Substitutions in a minibinder against a Luteitalea pratensis monooxygenase

The surface covered by this 94-residue binder was formed by helices of the antibiotic biosynthesis monooxygenase from Luteitalea pratensis, and mixed small and aliphatic side chains with polar and charged ones. No affinity was measured, and every structure and outcome here is a prediction.

Target sequence: MSEASVEVRVEWSVLPPQVDAVGGVLHALLSATRGEPGCRTCTLATDMGTLVTLRLREVWDSEDALRQHLRSPRFEALASLLESAITQPRVEFVLPTGTRGFEYARGVRDAIEGTR

Starting binder: QKLLKPEIDDKGKLRFLFKSNSGHPLPLFVNFASEMNKYDLKYDDAYEVFTEFIEYLKENGKINDELYELFKEIVEVYLNILLKKKKKKKKKKK

Structure prediction before any mutation:
Amino acid sequence: MSEASVEVRVEWSVLPPQVDAVGGVLHALLSATRGEPGCRTCTLATDMGTLVTLRLREVWDSEDALRQHLRSPRFEALASLLESAITQPRVEFVLPTGTRGFEYARGVRDAIEGTR
Amino acid sequence: QKLLKPEIDDKGKLRFLFKSNSGHPLPLFVNFASEMNKYDLKYDDAYEVFTEFIEYLKENGKINDELYELFKEIVEVYLNILLKKKKKKKKKKK
Repeated sequence: MSEASVEVRVEWSVLPPQVDAVGGVLHALLSATRGEPGCRTCTLATDMGTLVTLRLREVWDSEDALRQHLRSPRFEALASLLESAITQPRVEFVLPTGTRGFEYARGVRDAIEGTR
Repeated sequence: QKLLKPEIDDKGKLRFLFKSNSGHPLPLFVNFASEMNKYDLKYDDAYEVFTEFIEYLKENGKINDELYELFKEIVEVYLNILLKKKKKKKKKKK
């Protein structure tokens, strides 16, 4: 038996003049996130258009590794950015038990262990 | 959108006006950085302005100690990206 990897998917949009600054921020955050225990991949895709759409995808070795990340200042920084996005961000946590929304992260950050 | 807007003071230095009714320090950084790119600042001047911005956020309780350390790293990474872009432009032109 082995633990299944888990995935984070985040999508939001920014204004075109913000692209370089957002890119710099995300470059720093993703670089730091990739160094966290259990992070397998952490990628950012950018689609240029009237708005710039950002798609962040993270893969973690286990739900425990993901939960440790969710309590980190790196995730806190990302969450603050998402709250100010010009479009409602899409946030998904793909777990063995199903896909959860942003409330999953809030539960983890508000409690020592949100689920059993 | 309530965004912090930079301005040029009487000494020709870029400063920022920040109102505490904005509770989103990272998006504020993004907007501030985007506006500052219009002024083509030297590295040291930009570093000083961004450092003042981060200290303002901390002094006004807008960021905690964890975010403060992260912002310091973000500023260094961002300014190095801009510096590399400026060097690439000069090399291409010269």

At the outset, Leu26 in the binder's first helix lay against target Val25, Ala77 and Leu81. Its third helix ran from target Pro73 past Ala28 to Asp20, which formed a salt bridge with binder Lys85. Each design was made from, and compared with, the best so far, the incumbent.

The first design changed serine 34 to glutamine and was predicted to outperform the starting binder. In the first helix, the serine had only grazed target Pro17, Gln18 and Ala21. Glutamine settled against Gln18, probably thanks to its longer reach, and binder Ser22 gained a hydrogen bond to target Glu83. This became the incumbent.

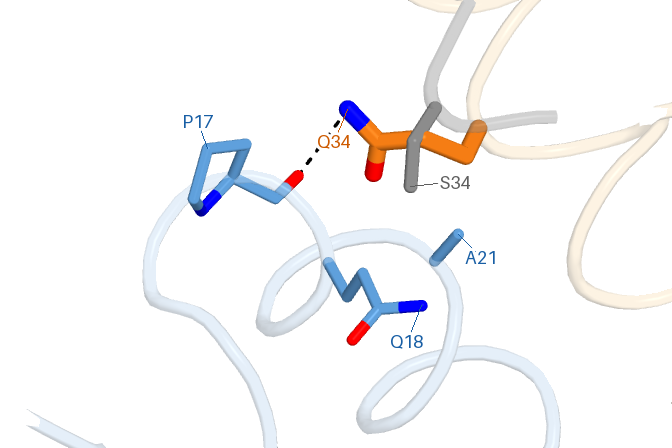
Serine 34 to glutamine, with the old side chain gray, the new one orange, and target Pro17, Gln18 and Ala21 blue. These views use one predicted model apiece and draw its polar contacts as dashes; the text counts only contacts that most of the models share.

With phenylalanine 18 to methionine, phenylalanine 29 to serine and glutamine 34 to alanine, predicted binding was far weaker. No reliable placement emerged. Binder Phe18, on a strand, had made no lasting contact, but Phe29 had covered target Val25 and Gln34 had met target Gln18. Shortening those side chains plausibly removed useful packing.

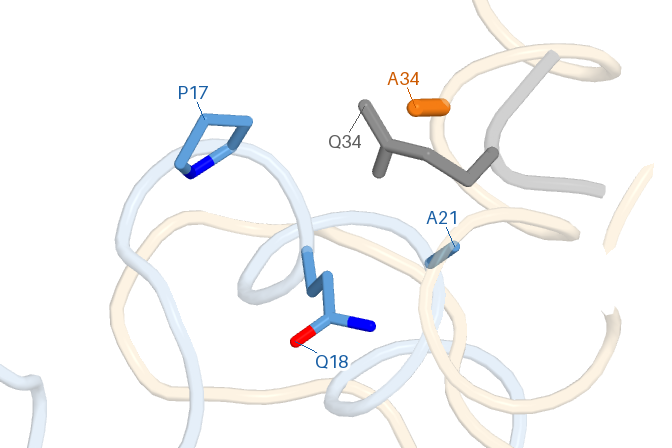
Glutamine 34 to alanine, overlaid on the earlier pose, near target Pro17, Gln18 and Ala21.

Changing leucine 26 to isoleucine, proline 27 to valine and glutamine 34 to serine left modelled binding about where it was. Isoleucine kept the leucine's partners, and valine added target Leu81 to the proline's Ser80 and Ser84, while serine let go of target Gln18. Gains and losses may have cancelled, and the incumbent stayed.

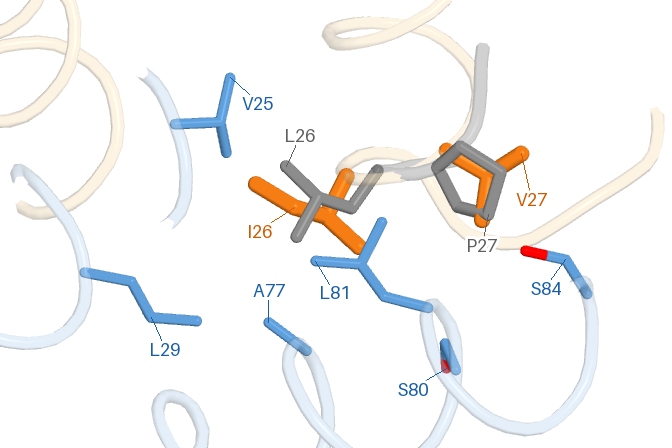
Leucine 26 to isoleucine and proline 27 to valine, near target Val25, Ala77, Ser80, Leu81 and Ser84.

Tyrosine 78 to histidine with isoleucine 81 to leucine brought a steep fall in predicted binding. Both sat in the third helix over target Gly24, with Ile81 also touching target His27, and the variant could not be docked with confidence. Glycine leaves room for a broad ring, which histidine may have filled poorly, but neither substitution was isolated.

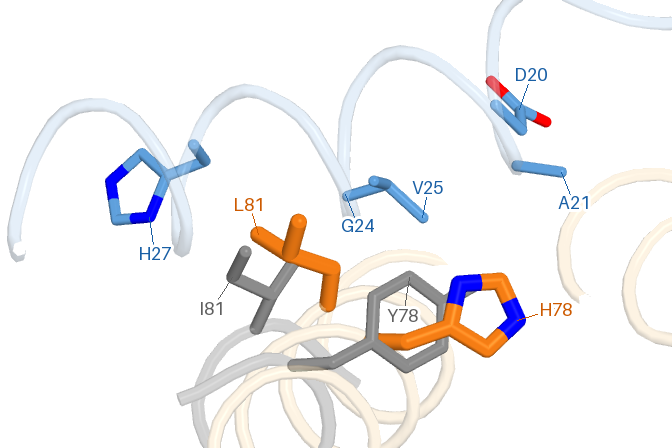
Tyrosine 78 to histidine and isoleucine 81 to leucine, near target Gly24, Val25 and His27.

The aspartate 10 to lysine design was computed to engage the target about as strongly as the incumbent. This loop position made no sustained contact with either charge, which probably explains the indifference. The substitution was not kept.

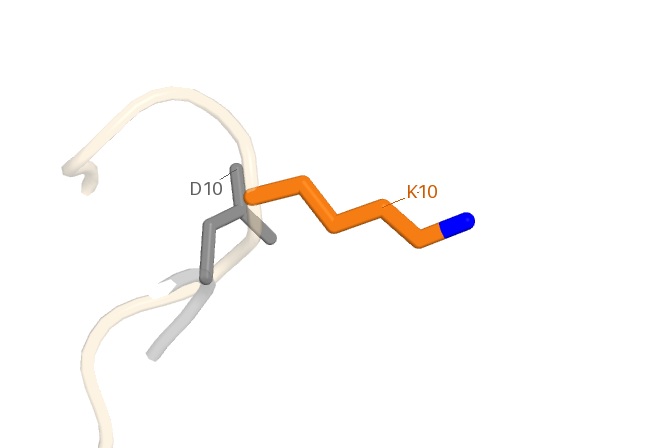
Aspartate 10 to lysine, with the old binder overlaid on the new pose and no target residue near enough to draw.

Introducing isoleucine 74 to leucine, isoleucine 81 to histidine and leucine 82 to glutamine was expected to improve binding greatly. Along the third helix, position 74 traded target Val25 for Leu29 while keeping Ala28, and histidine retained target His27 but left Gly24. Where Leu82 had found no partner, glutamine hydrogen-bonded to target Asp20, a natural use of its amide. The backbone of binder Leu26 also gained a hydrogen bond to target Ser80, while binder Ser22 lost its own to Glu83. The credit could not be divided, and all three substitutions entered the new incumbent.

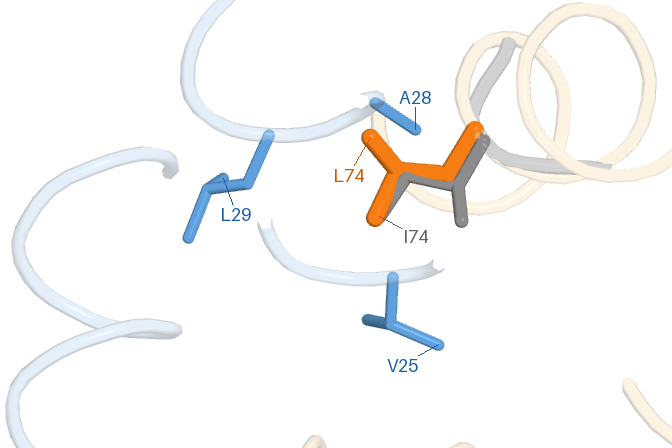
Isoleucine 74 to leucine, near target Val25, Ala28 and Leu29.

The design with leucine 70 to methionine and tyrosine 78 to arginine performed far worse in prediction. Binder Leu70 had nestled among target Leu29, Pro73 and Arg74, and Tyr78 had covered target Gly24 and Val25. No credible complex remained, perhaps because that nonpolar patch offered arginine's charge no partner, though methionine may have contributed.

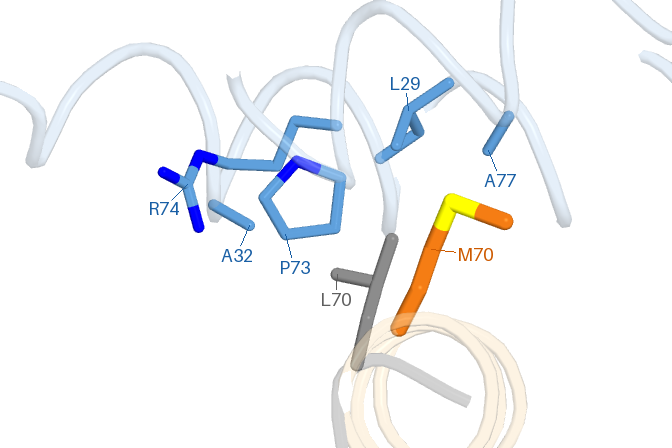
Leucine 70 to methionine, overlaid on the earlier pose, near target Leu29, Pro73 and Arg74.

With leucine 70 to phenylalanine, leucine 74 to lysine and histidine 81 to glutamine, the modelled binder held on much less tightly. Its position became uncertain. Burying lysine where Leu74 had met target Ala28 and Leu29 would be costly, although the neighbouring leucine and the partner of target His27 were replaced too.

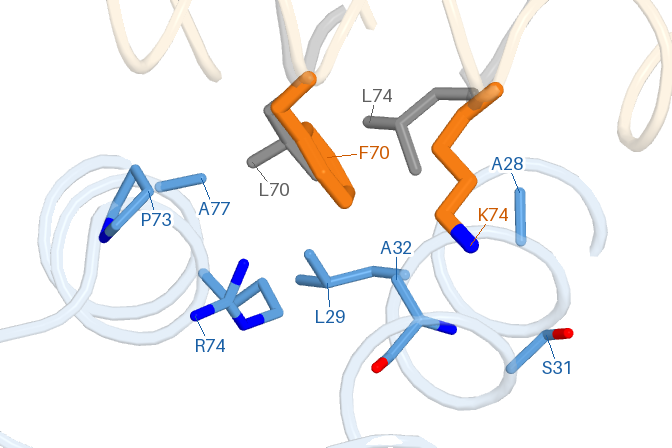
Leucine 70 to phenylalanine and leucine 74 to lysine, overlaid on the earlier pose, near target Ala28, Leu29, Pro73 and Arg74.

As for leucine 26 to isoleucine, leucine 67 to lysine and leucine 74 to histidine, the binder ended up with far poorer predicted binding. There was no dependable pose to inspect. Binder Leu67 had rested on target Pro73 and Glu76, so polar groups at 67 and 74 may have spoiled the third helix's hydrophobic face.

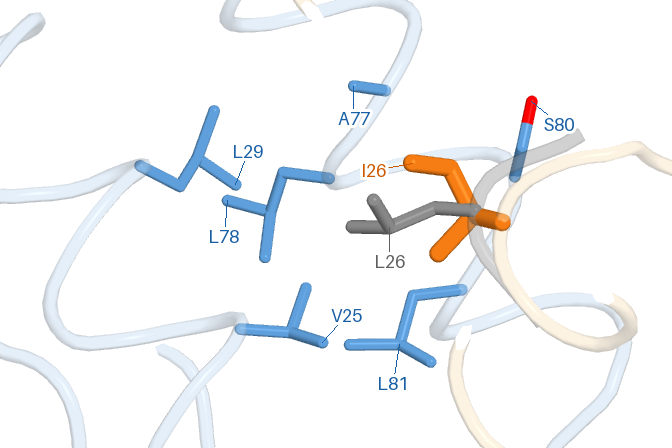
Leucine 26 to isoleucine, near target Val25, Ala77, Ser80 and Leu81.

Leucine 26 to isoleucine alone lowered computed binding. Isoleucine touched target Ala77, Ser80 and Leu81, but lost Val25 and the backbone hydrogen bond to Ser80. Branching nearer the backbone may have shortened its reach. It had kept Val25 in an earlier combination, so the cost seemed to depend on context.

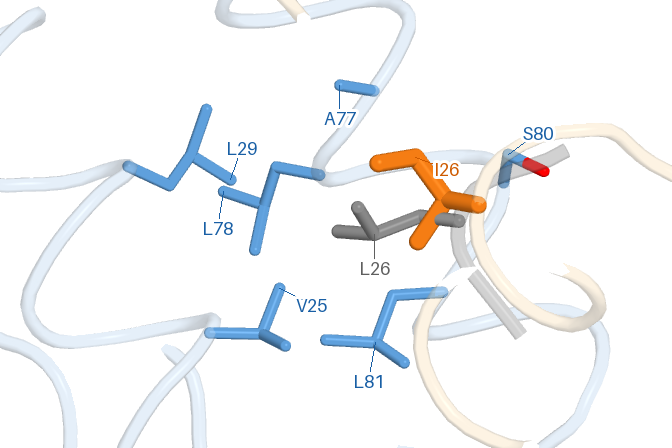
Leucine 26 to isoleucine, with target Val25, Leu29, Ala77, Ser80 and Leu81 around it.

The design carrying phenylalanine 71 to methionine, leucine 74 to alanine and tyrosine 78 to aspartate was predicted to engage the target much less strongly. The binder shifted, and position 71 lost its faint contact with target Ala77. Alanine moved onto target Gly24 and Val25, formerly under the tyrosine, while aspartate only brushed target Asp20 and Ala21. Lost bulk and like charges probably outweighed a new salt bridge from binder Glu66 to target Arg74.

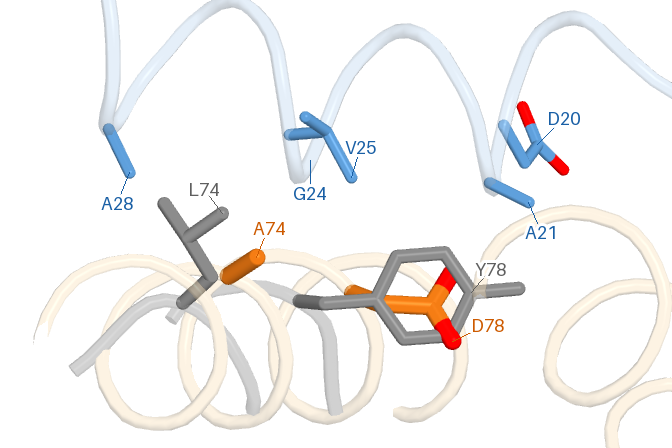
Leucine 74 to alanine and tyrosine 78 to aspartate, with the old binder overlaid on the new pose, near target Asp20, Gly24, Val25 and Ala28.

Introducing leucine 70 to phenylalanine by itself was expected to weaken binding. The ring kept target Leu29 but exchanged Pro73 and Arg74 for Ala77. The binder moved, and its Leu67 came away from target Pro73 and Glu76, suggesting that the ring fitted this niche less well than leucine.

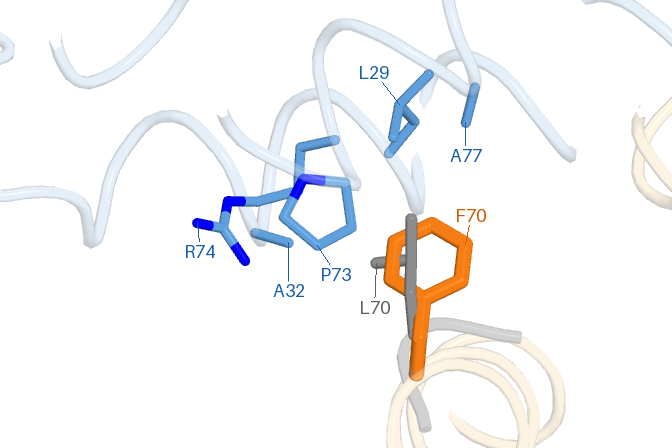
Leucine 70 to phenylalanine, near target Leu29, Pro73, Arg74 and Ala77.

The leucine 67 to alanine and tyrosine 78 to phenylalanine design fell below the incumbent in prediction. Phenylalanine still covered target Gly24 and Val25. Alanine, however, reached neither target Pro73 nor Glu76, and binder Leu70 also lost Pro73. The truncation looked the likelier cause, though the missing hydroxyl was not tested separately.

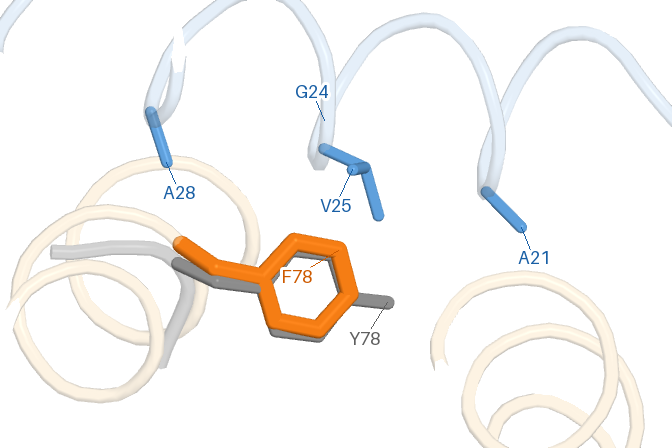
Tyrosine 78 to phenylalanine, near target Ala21, Gly24, Val25 and Ala28.

With proline 27 to valine, the binder was modelled as binding about as tightly as before. Valine kept target Leu81 and gave up Ser80 and Ser84, hinting that the nonpolar contact was the one that mattered. Proline was retained.

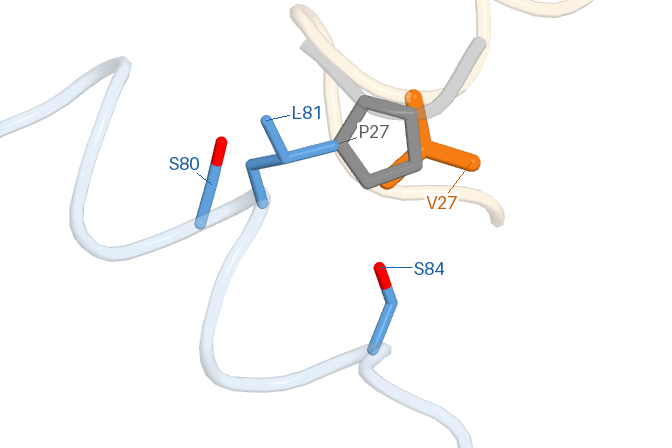
Proline 27 to valine, near target Ser80, Leu81 and Ser84.

Combining histidine 24 to arginine, glutamine 34 to threonine and glutamine 82 to tyrosine left predicted binding much worse. From its loop, arginine kept target Ser80 and made a salt bridge with target Glu83. But threonine only skimmed target Gln18, and tyrosine lost the hydrogen bond to target Asp20. Even with binder Lys89 now pairing with Asp20, the added charge pairs apparently did not compensate.

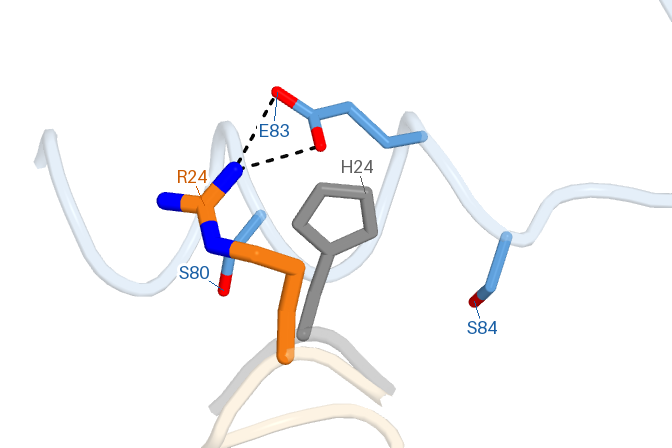
Histidine 24 to arginine, near target Ser80, Glu83 and Ser84.

Histidine 81 to tyrosine reduced computed binding. The larger ring kept target His27 and added Gly24, so the contacts did not explain the decline.

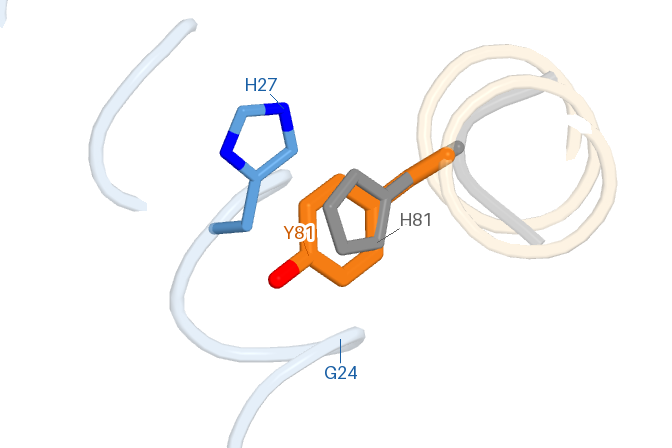
Histidine 81 to tyrosine, near target Gly24 and His27.

The design with only glutamine 82 to tyrosine was predicted to engage the target less strongly. The hydrogen bond to target Asp20 disappeared and the ring found nothing in its place, which suggested that the amide had been contributing.

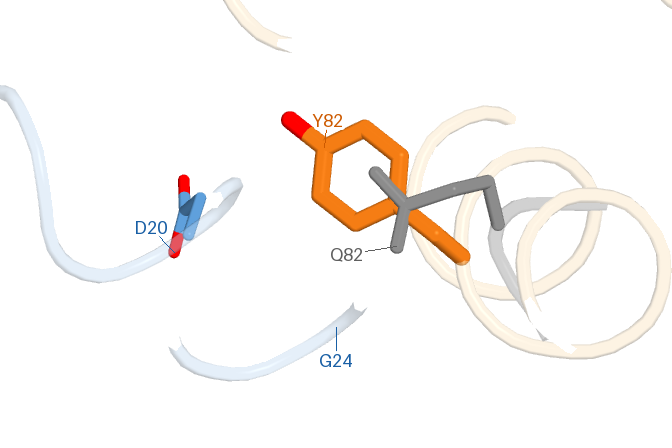
Glutamine 82 to tyrosine, near target Asp20 and Gly24.

Introducing histidine 24 to proline and isoleucine 63 to leucine was expected to improve binding. Both lay in loops. Proline touched target Ser80 as histidine had, position 63 stayed clear of the target, and binder Leu26 actually lost its backbone hydrogen bond. Proline may have stiffened the approach to the first helix, but the contacts did not account for the gain. Both substitutions were kept.

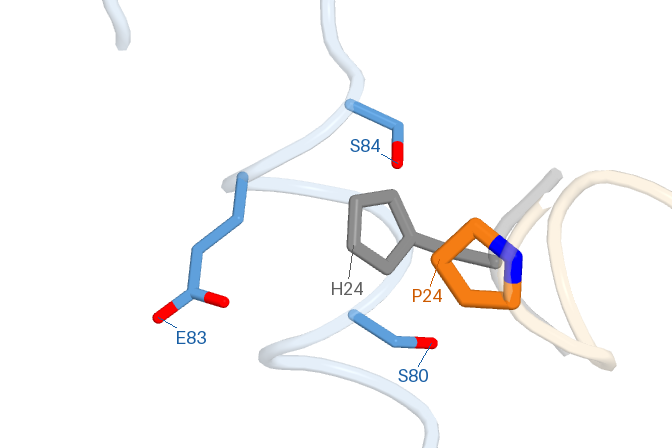
Histidine 24 to proline, near target Ser80, Glu83 and Ser84.

That design was the best overall, with a confidently modelled interface and far better predicted binding than the start. It had acquired Pro24, Gln34, Leu63, Leu74, His81 and Gln82.

Final binder: QKLLKPEIDDKGKLRFLFKSNSGPPLPLFVNFAQEMNKYDLKYDDAYEVFTEFIEYLKENGKLNDELYELFKELVEVYLNHQLKKKKKKKKKKK

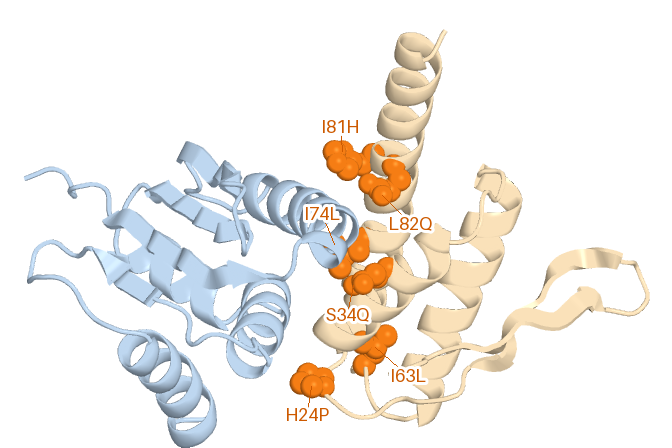
The final complex, with the target pale blue, the binder pale orange and side chains that differ from the start as orange spheres.

For this target, the predictions favor a hydrophobic face with polar partners at one end. In the binder's first helix, that means leucine at 26 against target Val25, Ala77 and Leu81, a compact nonpolar residue at 27, and Phe29 and Val30 over target Val25, with proline in the preceding loop at 24. In the third helix, they favor leucines at 67 and 70 around target Pro73, leucine at 74 against target Ala28 and Leu29, an aromatic ring such as tyrosine at 78 over target Gly24 and Val25, and histidine at 81 beside target His27. The polar end calls for glutamine at 34 against target Gln18, and for donors to target Asp20, supplied here by binder Asn37, Gln82 and Lys85.

The predictions argue against isoleucine at 26, phenylalanine at 70 and tyrosine at 81 or 82. They also disfavor charged or strongly polar replacements at 67, 74 and 78 and truncation of the hydrophobic face, although that evidence came from combined substitutions. Extra contacts and salt bridges did not by themselves ensure better predicted binding.